Engineer: The site on this metal-dependent transcriptional regulator from Oscillospiraceae is mostly helical, with nonpolar side chains lying among hydroxyls and charges. How does a nanobody cover the greasy parts without leaving polar groups buried and unpaired?

The target is: MLSSSSTRYLLAIYELSNGGAAVRSVDIANLLQVSRASVVKCLKKLVEEGLIQKEYYGNVQFMPLGVREANRIYTEYTLLFTYFSQCLRLSTASARNDAIAALCYFSEEGKEVLMQRALKNAGCASPNRI

The starting nanobody is: QVQLVESGGGLVQAGGSLRLSCAASGRTSSIYVMAWFRRAPGKEREFVAAILLFGGRTYYTDSVKGRFTISRDHAKNTVSLQMNSLRPEDTAVYYCAALPVDGPTGENLFSWGQGTRVTVSA

Predicted complex (target, then binder):
């Protein structure tokens, strides 16, 4: 089971790598609004767990296990985001923040319930949304 | 950007089986969840089953657990719903749905197929 910190960092790396973009430690620090020292510490942990590797010049790349974990985490994030945005009608910014909090800190049972509610609500939502 | 086409609906007697298929085309690389919903006459559309395309985890509404199975054909971008031990209350139009994912600033809205009718006679 991944720690809350590892989960948050994998999500950040996944989003920053969208479209094949190079992911640097500074990009992670800016996105997460944390110190560079905190990023270095967490990336070292992710390397030790076999999830990422650091390339020459400090770019971050997923290892195969990291890709699988990042895809799983992003899928859960997406369903949690759908719950907060569609079921609770939160703004995009609030829904993102609350989905990340749920992803990282909720029990597996709590996340499963919310994800199921997001799926059920999609059947009840208006057919034309944006 | 994503088109979904359902097939496999029809008329069947109670206790029988049907297999529905949903084929996805278009920008399918952005799909993370595929699901089946159904709408019975005079009722709201309700969730039936979903499969998470990464990891293969499945979810079912309580009334279909043990009778319906959702599965994915990796080679064809196709999701199927095997429906066994059908009951008259399973009569509905069945809709395939996909959750295409935008980045953190986009809205995650389900894309919907046109539906396929399932009628279960007593």
């Amino acid at each position: 089971m991944l720690s809350s910190s590892s989960t948050r960092y994998l999500l950040a790396i996944y989003e920053l790598s969208n479209g094949g973009a190079a992911v640097r430690s500074v990009d992670i620090a800016n996105l997460l609004q944390v110190s560079r020292a905190s990023v270095v510490k967490c990336l070292k942990k992710l390397v030790e767990e076999g999830l990422i590797q650091k390339e020459y010049y400090g770019n971050v790349q997923f290892m195969p296990l990291g890709v699988r974990e990042a895809n799983r985490i992003y899928t859960e994030y997406t369903l949690l985001f759908t719950y907060f945005s569609q079921c609770l009608r939160l703004s995009t910014a609030s829904a993102r923040n609350d989905a990340i909090a749920a992803l990282c800190y909720f029990s597996e049972e709590g996340k499963e319930v919310l994800m199921q509610r997001a799926l059920k609500n999609a059947g009840c939502a208006s057919p034309n949304r944006i | 950007q994503v088109q979904l086409v359902e097939s496999g609906g029809g008329l069947v007697q109670a206790g029988g089986s049907l297999r529905l298929s949903c084929a996805a085309s278009g920008r399918t690389s952005s799909i993370y969840v595929m699901a089946w919903f159904r709408r019975a006459p005079g009722k709201e559309r309700e969730f039936v089953a979903a499969i998470l395309l990464f990891g293969g985890r499945t979810y079912y509404t309580d009334s279909v657990k043990g009778r319906f199975t959702i599965s994915r054909d990796h080679a064809k971008n196709t999701v199927s719903l095997q429906m066994n031990s059908l009951r008259p209350e399973d009569t509905a139009v069945y809709y395939c749905a996909a959750l295409p994912v935008d980045g953190p600033t986009g809205e995650n809205l389900f894309s919907w197929g046109q539906g396929t009718r399932v009628t279960v006679s007593a």

Analyst: Everything said here about structures and binding comes from computation, not measurement. Numbering is sequential along each chain, with no antibody scheme. At the start, the binder's CDR loops cover target Tyr74, Thr75, Thr78 and Leu79, while its framework aromatics lie around target Leu119 and Ala122.

Engineer: What happens with Y32W in CDR1 and Y59E in CDR2?

Analyst: A large predicted loss, so the start remains the working design. Binder Tyr32 hydrogen-bonds to target Tyr14 and rests on Tyr74 and Thr75. Binder Tyr59 hydrogen-bonds to target Glu112 and covers Gln116 and Leu119. The variant has no reliable placement. Both phenolic hydroxyls disappear, and the new carboxylate may repel Glu112, but neither swap can be blamed alone.

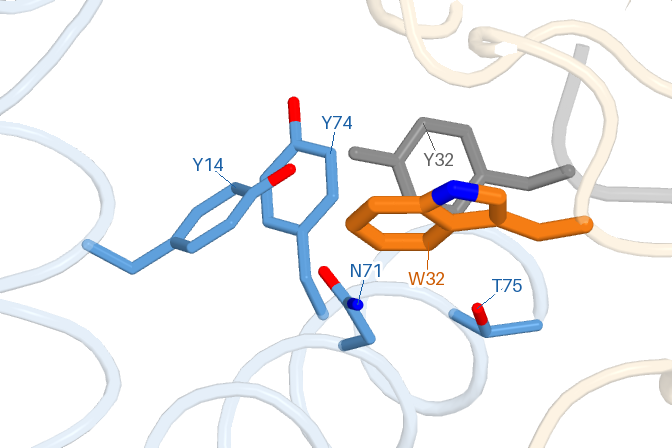
Y32W beside target Tyr14, Tyr74 and Thr75, with the old side chain gray, the new one orange and target residues blue. These views use one predicted model apiece and draw its polar contacts as dashes; some don't hold up in repeat predictions, and the text doesn't count them.

Engineer: And F110W, in CDR3?

Analyst: Predicted binding is stronger, and this becomes the working design. Phenylalanine contacts target Ala122, whereas tryptophan reaches Leu119 too. The larger ring probably buries more of this nonpolar patch.

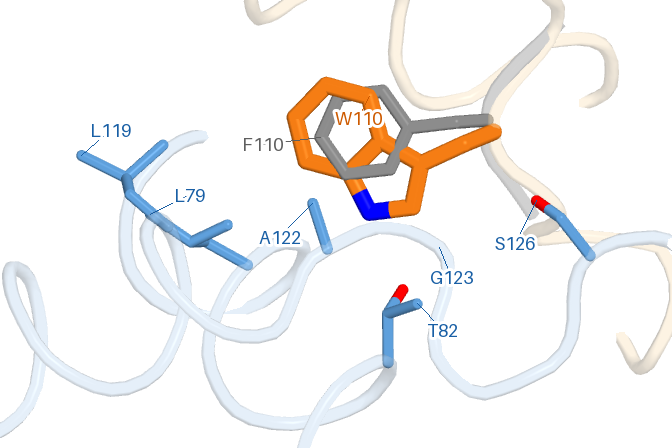
F110W near target Leu79, Leu119 and Ala122.

Engineer: What does R57S do in CDR2?

Analyst: It is predicted to be tolerated, without a gain, so arginine stays. Serine gives up the salt bridge to target Glu112 and finds no lasting partner. Meanwhile binder Asn108 picks up target Thr78, and binder Trp110 picks up target Leu79. These contacts may compensate, or the bridge may contribute little.

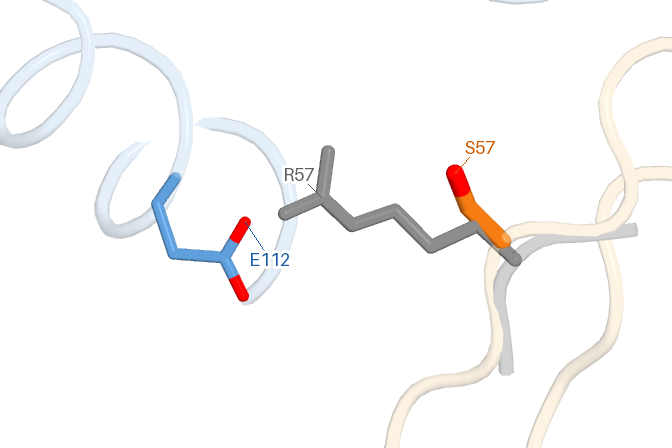
R57S and target Glu112.

Engineer: How about N108S in CDR3?

Analyst: Expected affinity is about unchanged, and the swap is not kept. Asparagine lies against target Phe81, while serine makes a backbone hydrogen bond to target Gln86. Binder Glu107 takes over the Phe81 contact, and binder Thr105 gains a backbone hydrogen bond to target Tyr77, suggesting an even trade within the loop.

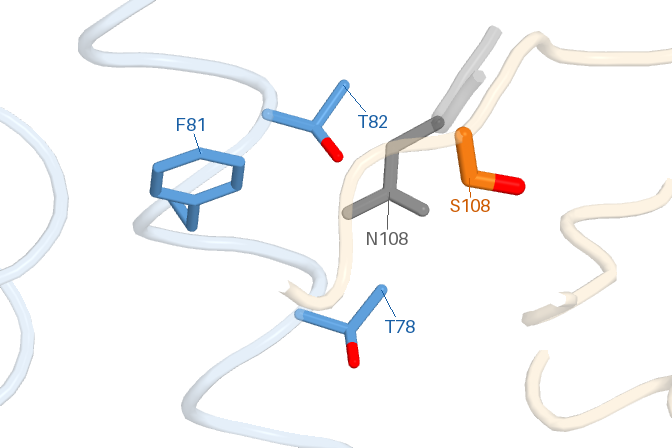
N108S near target Thr78, Phe81 and Thr82.

Engineer: What about F54Q in CDR2?

Analyst: It is expected to reduce affinity, so phenylalanine remains. Both side chains sit against target Asn71, and the contacts don't explain the difference.

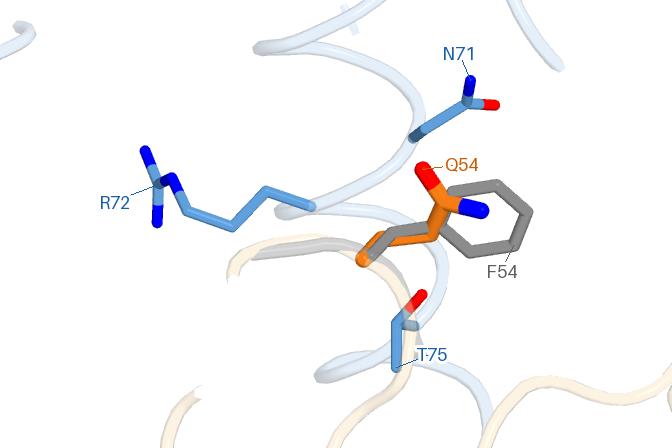
F54Q beside target Asn71, Arg72 and Thr75.

Engineer: And next door, L53N?

Analyst: Predicted binding holds level, and the working design is unchanged. Neither residue has a consistent target contact, which probably explains why a polar amide can replace leucine.

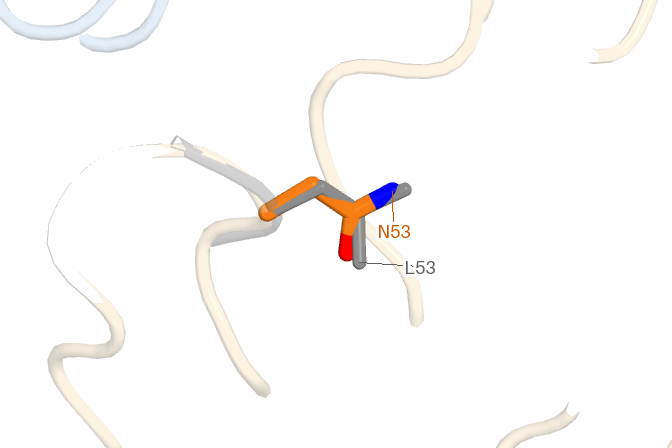
L53N, with no target residue close enough to draw.

Engineer: What if V33Y in CDR1 comes with F54T?

Analyst: That variant is far less likely to bind, by the model, and is dropped. Binder Val33 only grazes target Thr75 and Leu119, and binder Phe54 meets target Asn71. After the swaps, no dependable complex emerges. Tyrosine may be too bulky for valine's space, although removing the ring at 54 could also contribute.

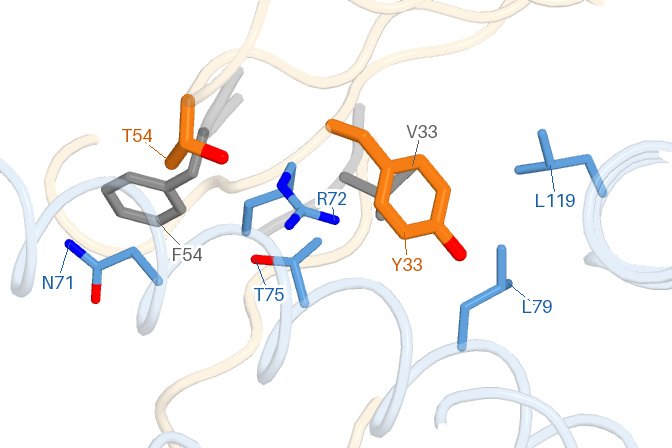
V33Y and F54T with target Asn71, Thr75, Leu79 and Leu119.

Engineer: And V33Q with N108E?

Analyst: The pair is predicted to be very damaging, and neither swap carries forward. Binder Gln33 touches more than valine does, lying against target Thr75 and Leu79 and hydrogen-bonding to Thr78 and the Thr75 backbone. Binder Glu108 abandons target Phe81 and just brushes Ser126. Burying an amide may cost more than its hydrogen bonds repay, but this step cannot separate that from the change at 108.

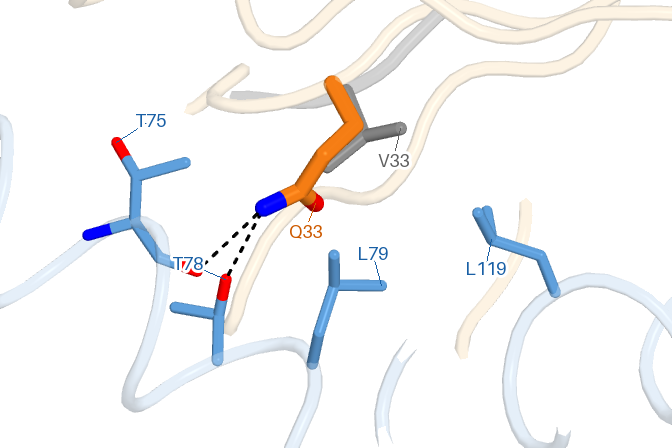
V33Q among target Thr75, Thr78, Leu79 and Leu119.

Engineer: What comes of F54D together with G103R in CDR3?

Analyst: A predicted gain, and both join the working design. Binder Asp54 keeps target Asn71 and adds Arg72 and Thr75, and its negative charge plausibly suits that arginine. Where binder Gly103 only skims target Tyr74, Arg103 lies along target Tyr14, Asn18 and Tyr74 and hydrogen-bonds to the Tyr14 backbone. Both swaps widen the footprint, so neither gets sole credit.

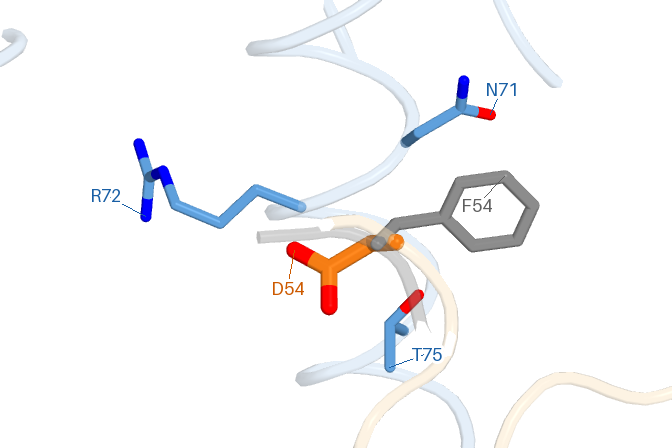
F54D beside target Asn71, Arg72 and Thr75.

Engineer: How does N108S fare in this background?

Analyst: Predicted binding is weaker this time, so asparagine stays. Binder Asn108 now hydrogen-bonds to target Thr78, whereas the shorter serine makes only glancing contact with Thr78, Phe81, Thr82 and Gln86. Having that bond to lose may be why a previously neutral swap now carries a cost.

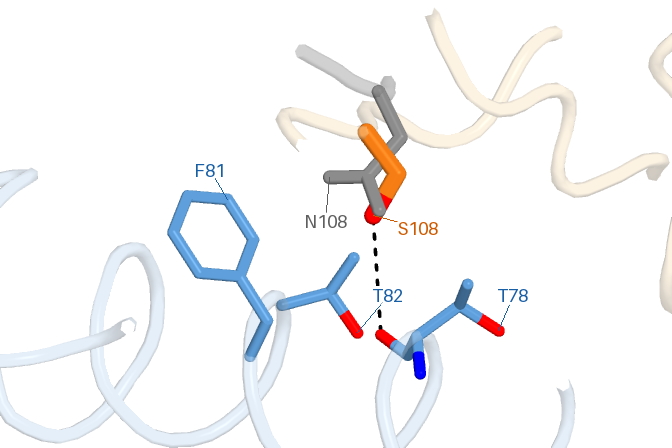
N108S with target Thr78, Phe81 and Thr82.

Engineer: What about V33S alone?

Analyst: It is expected to reduce affinity sharply, and valine is retained. Light contact with target Thr75 and Leu119 gives way to light contact with Leu79. Elsewhere, binder Tyr32, Val101 and Leu109 lose their contacts with target Thr78, Tyr74 and Gln86, respectively. Valine may therefore support the surrounding loops despite touching little itself.

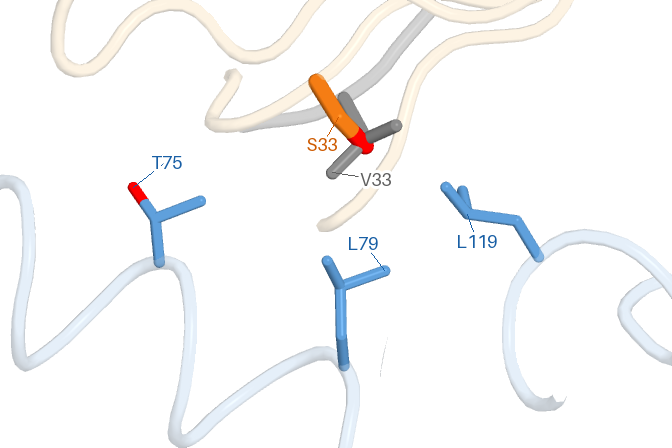
V33S near target Thr75, Leu79 and Leu119.

Engineer: And V33F with W110I?

Analyst: A large predicted loss, so both are set aside. The variant cannot be placed on the target with confidence. Phenylalanine may crowd valine's position, and isoleucine may fail to span target Leu119 and Ala122 as tryptophan does. Staying hydrophobic at both positions is apparently not enough.

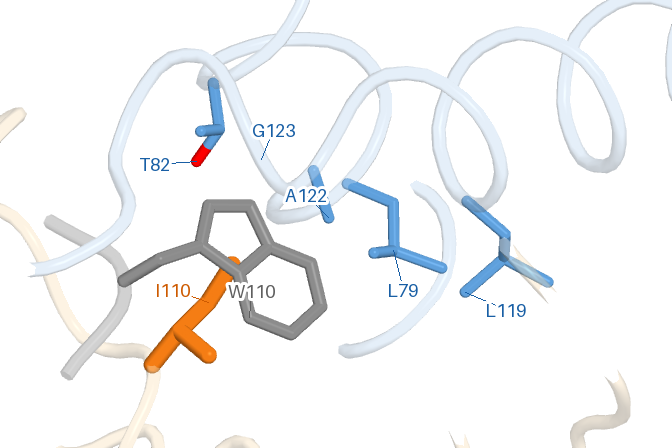
W110I near target Leu79, Leu119 and Ala122.

Engineer: What does W110Y do by itself?

Analyst: Predicted binding is much weaker, so tryptophan stays. Tyrosine keeps target Ala122 but loses Leu119, and the nanobody shifts. Some contacts appear around target Leu79 and Phe81, but binder Tyr32 and Val101 leave target Thr78, and binder Arg103 loses its bond to the target Tyr14 backbone. Like the earlier phenylalanine, a single ring seems too small to cover the patch.

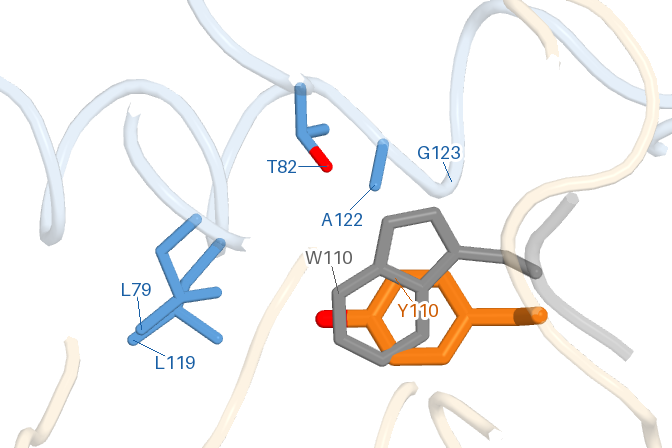
W110Y near target Leu79, Leu119 and Ala122.

Engineer: How do N108T and L109S do together in CDR3?

Analyst: They are predicted to be advantageous, and both enter the working design. Binder Thr108 exchanges asparagine's hydrogen bond to target Thr78 for packing against Thr78 and Phe81, plus a backbone hydrogen bond to Gln86. Binder Ser109 retains little of leucine's contact with target Gln86. Threonine's methyl group may supply packing that serine at 108 lacks, though the two swaps are not separated.

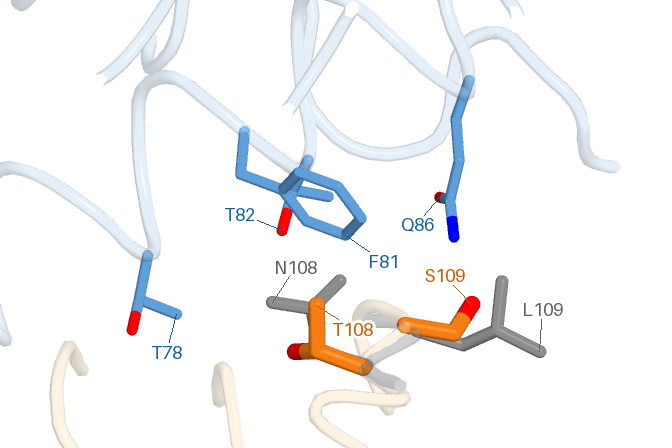
N108T and L109S with target Thr78, Phe81, Thr82 and Gln86.

Engineer: And D54M with W110T?

Analyst: By the model, this variant is far less likely to bind, and the working design stands. No trustworthy binding arrangement is found. Methionine removes the charge beside target Arg72, and threonine removes the broad ring over target Leu119 and Ala122. Either could matter, and the second fits the other results at 110.

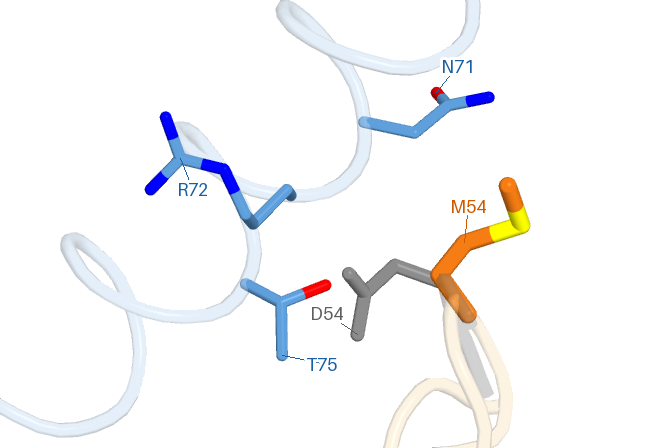
D54M beside target Asn71, Arg72 and Thr75.

Engineer: Which design is best overall?

Analyst: The one carrying F54D, G103R, N108T, L109S and F110W. Its predicted binding is far stronger than the start's, and its interface is modelled with confidence.

Its sequence is: QVQLVESGGGLVQAGGSLRLSCAASGRTSSIYVMAWFRRAPGKEREFVAAILLDGGRTYYTDSVKGRFTISRDHAKNTVSLQMNSLRPEDTAVYYCAALPVDRPTGETSWSWGQGTRVTVSA

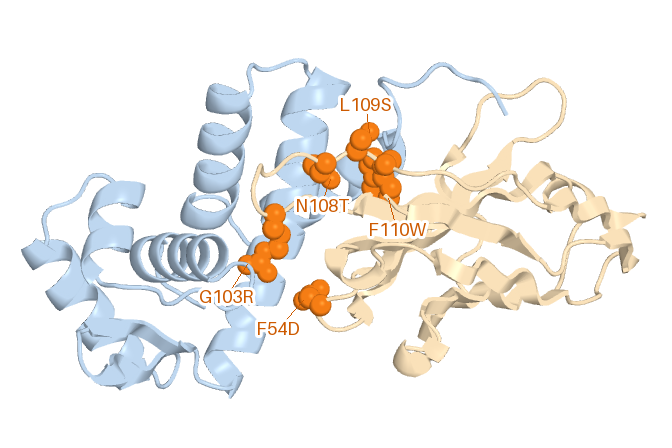
The whole final complex, with the target pale blue, the binder pale orange and side chains that differ from the start as orange spheres.

Engineer: So what does this target want from a binder?

Analyst: The predictions favor broad nonpolar cover over target Leu119 and Ala122, with tryptophan at binder position 110 and binder Phe37, Phe47, Tyr59 and Trp112 around the same patch. Along the target helix from Tyr74 to Thr82, binder Tyr32, Leu52, Leu99 and Val101 carry the packing, and position 33 does best with small, nonpolar valine.

Around that core, they favor binder Asp54 near target Arg72 together with binder Arg103 reaching target Tyr14, and binder Thr108 with Ser109 near target Phe81 and Gln86. Each of these is supported only as a pair. Binder positions 53 and 57 tolerate the polar replacements tried.

The predictions disfavor smaller side chains at 110, serine at 33, glutamine at 54, and serine at 108 where it costs a hydrogen bond. Bulky residues at 33, and replacing the tyrosines at 32 and 59, also look risky, though that evidence comes only from combined swaps.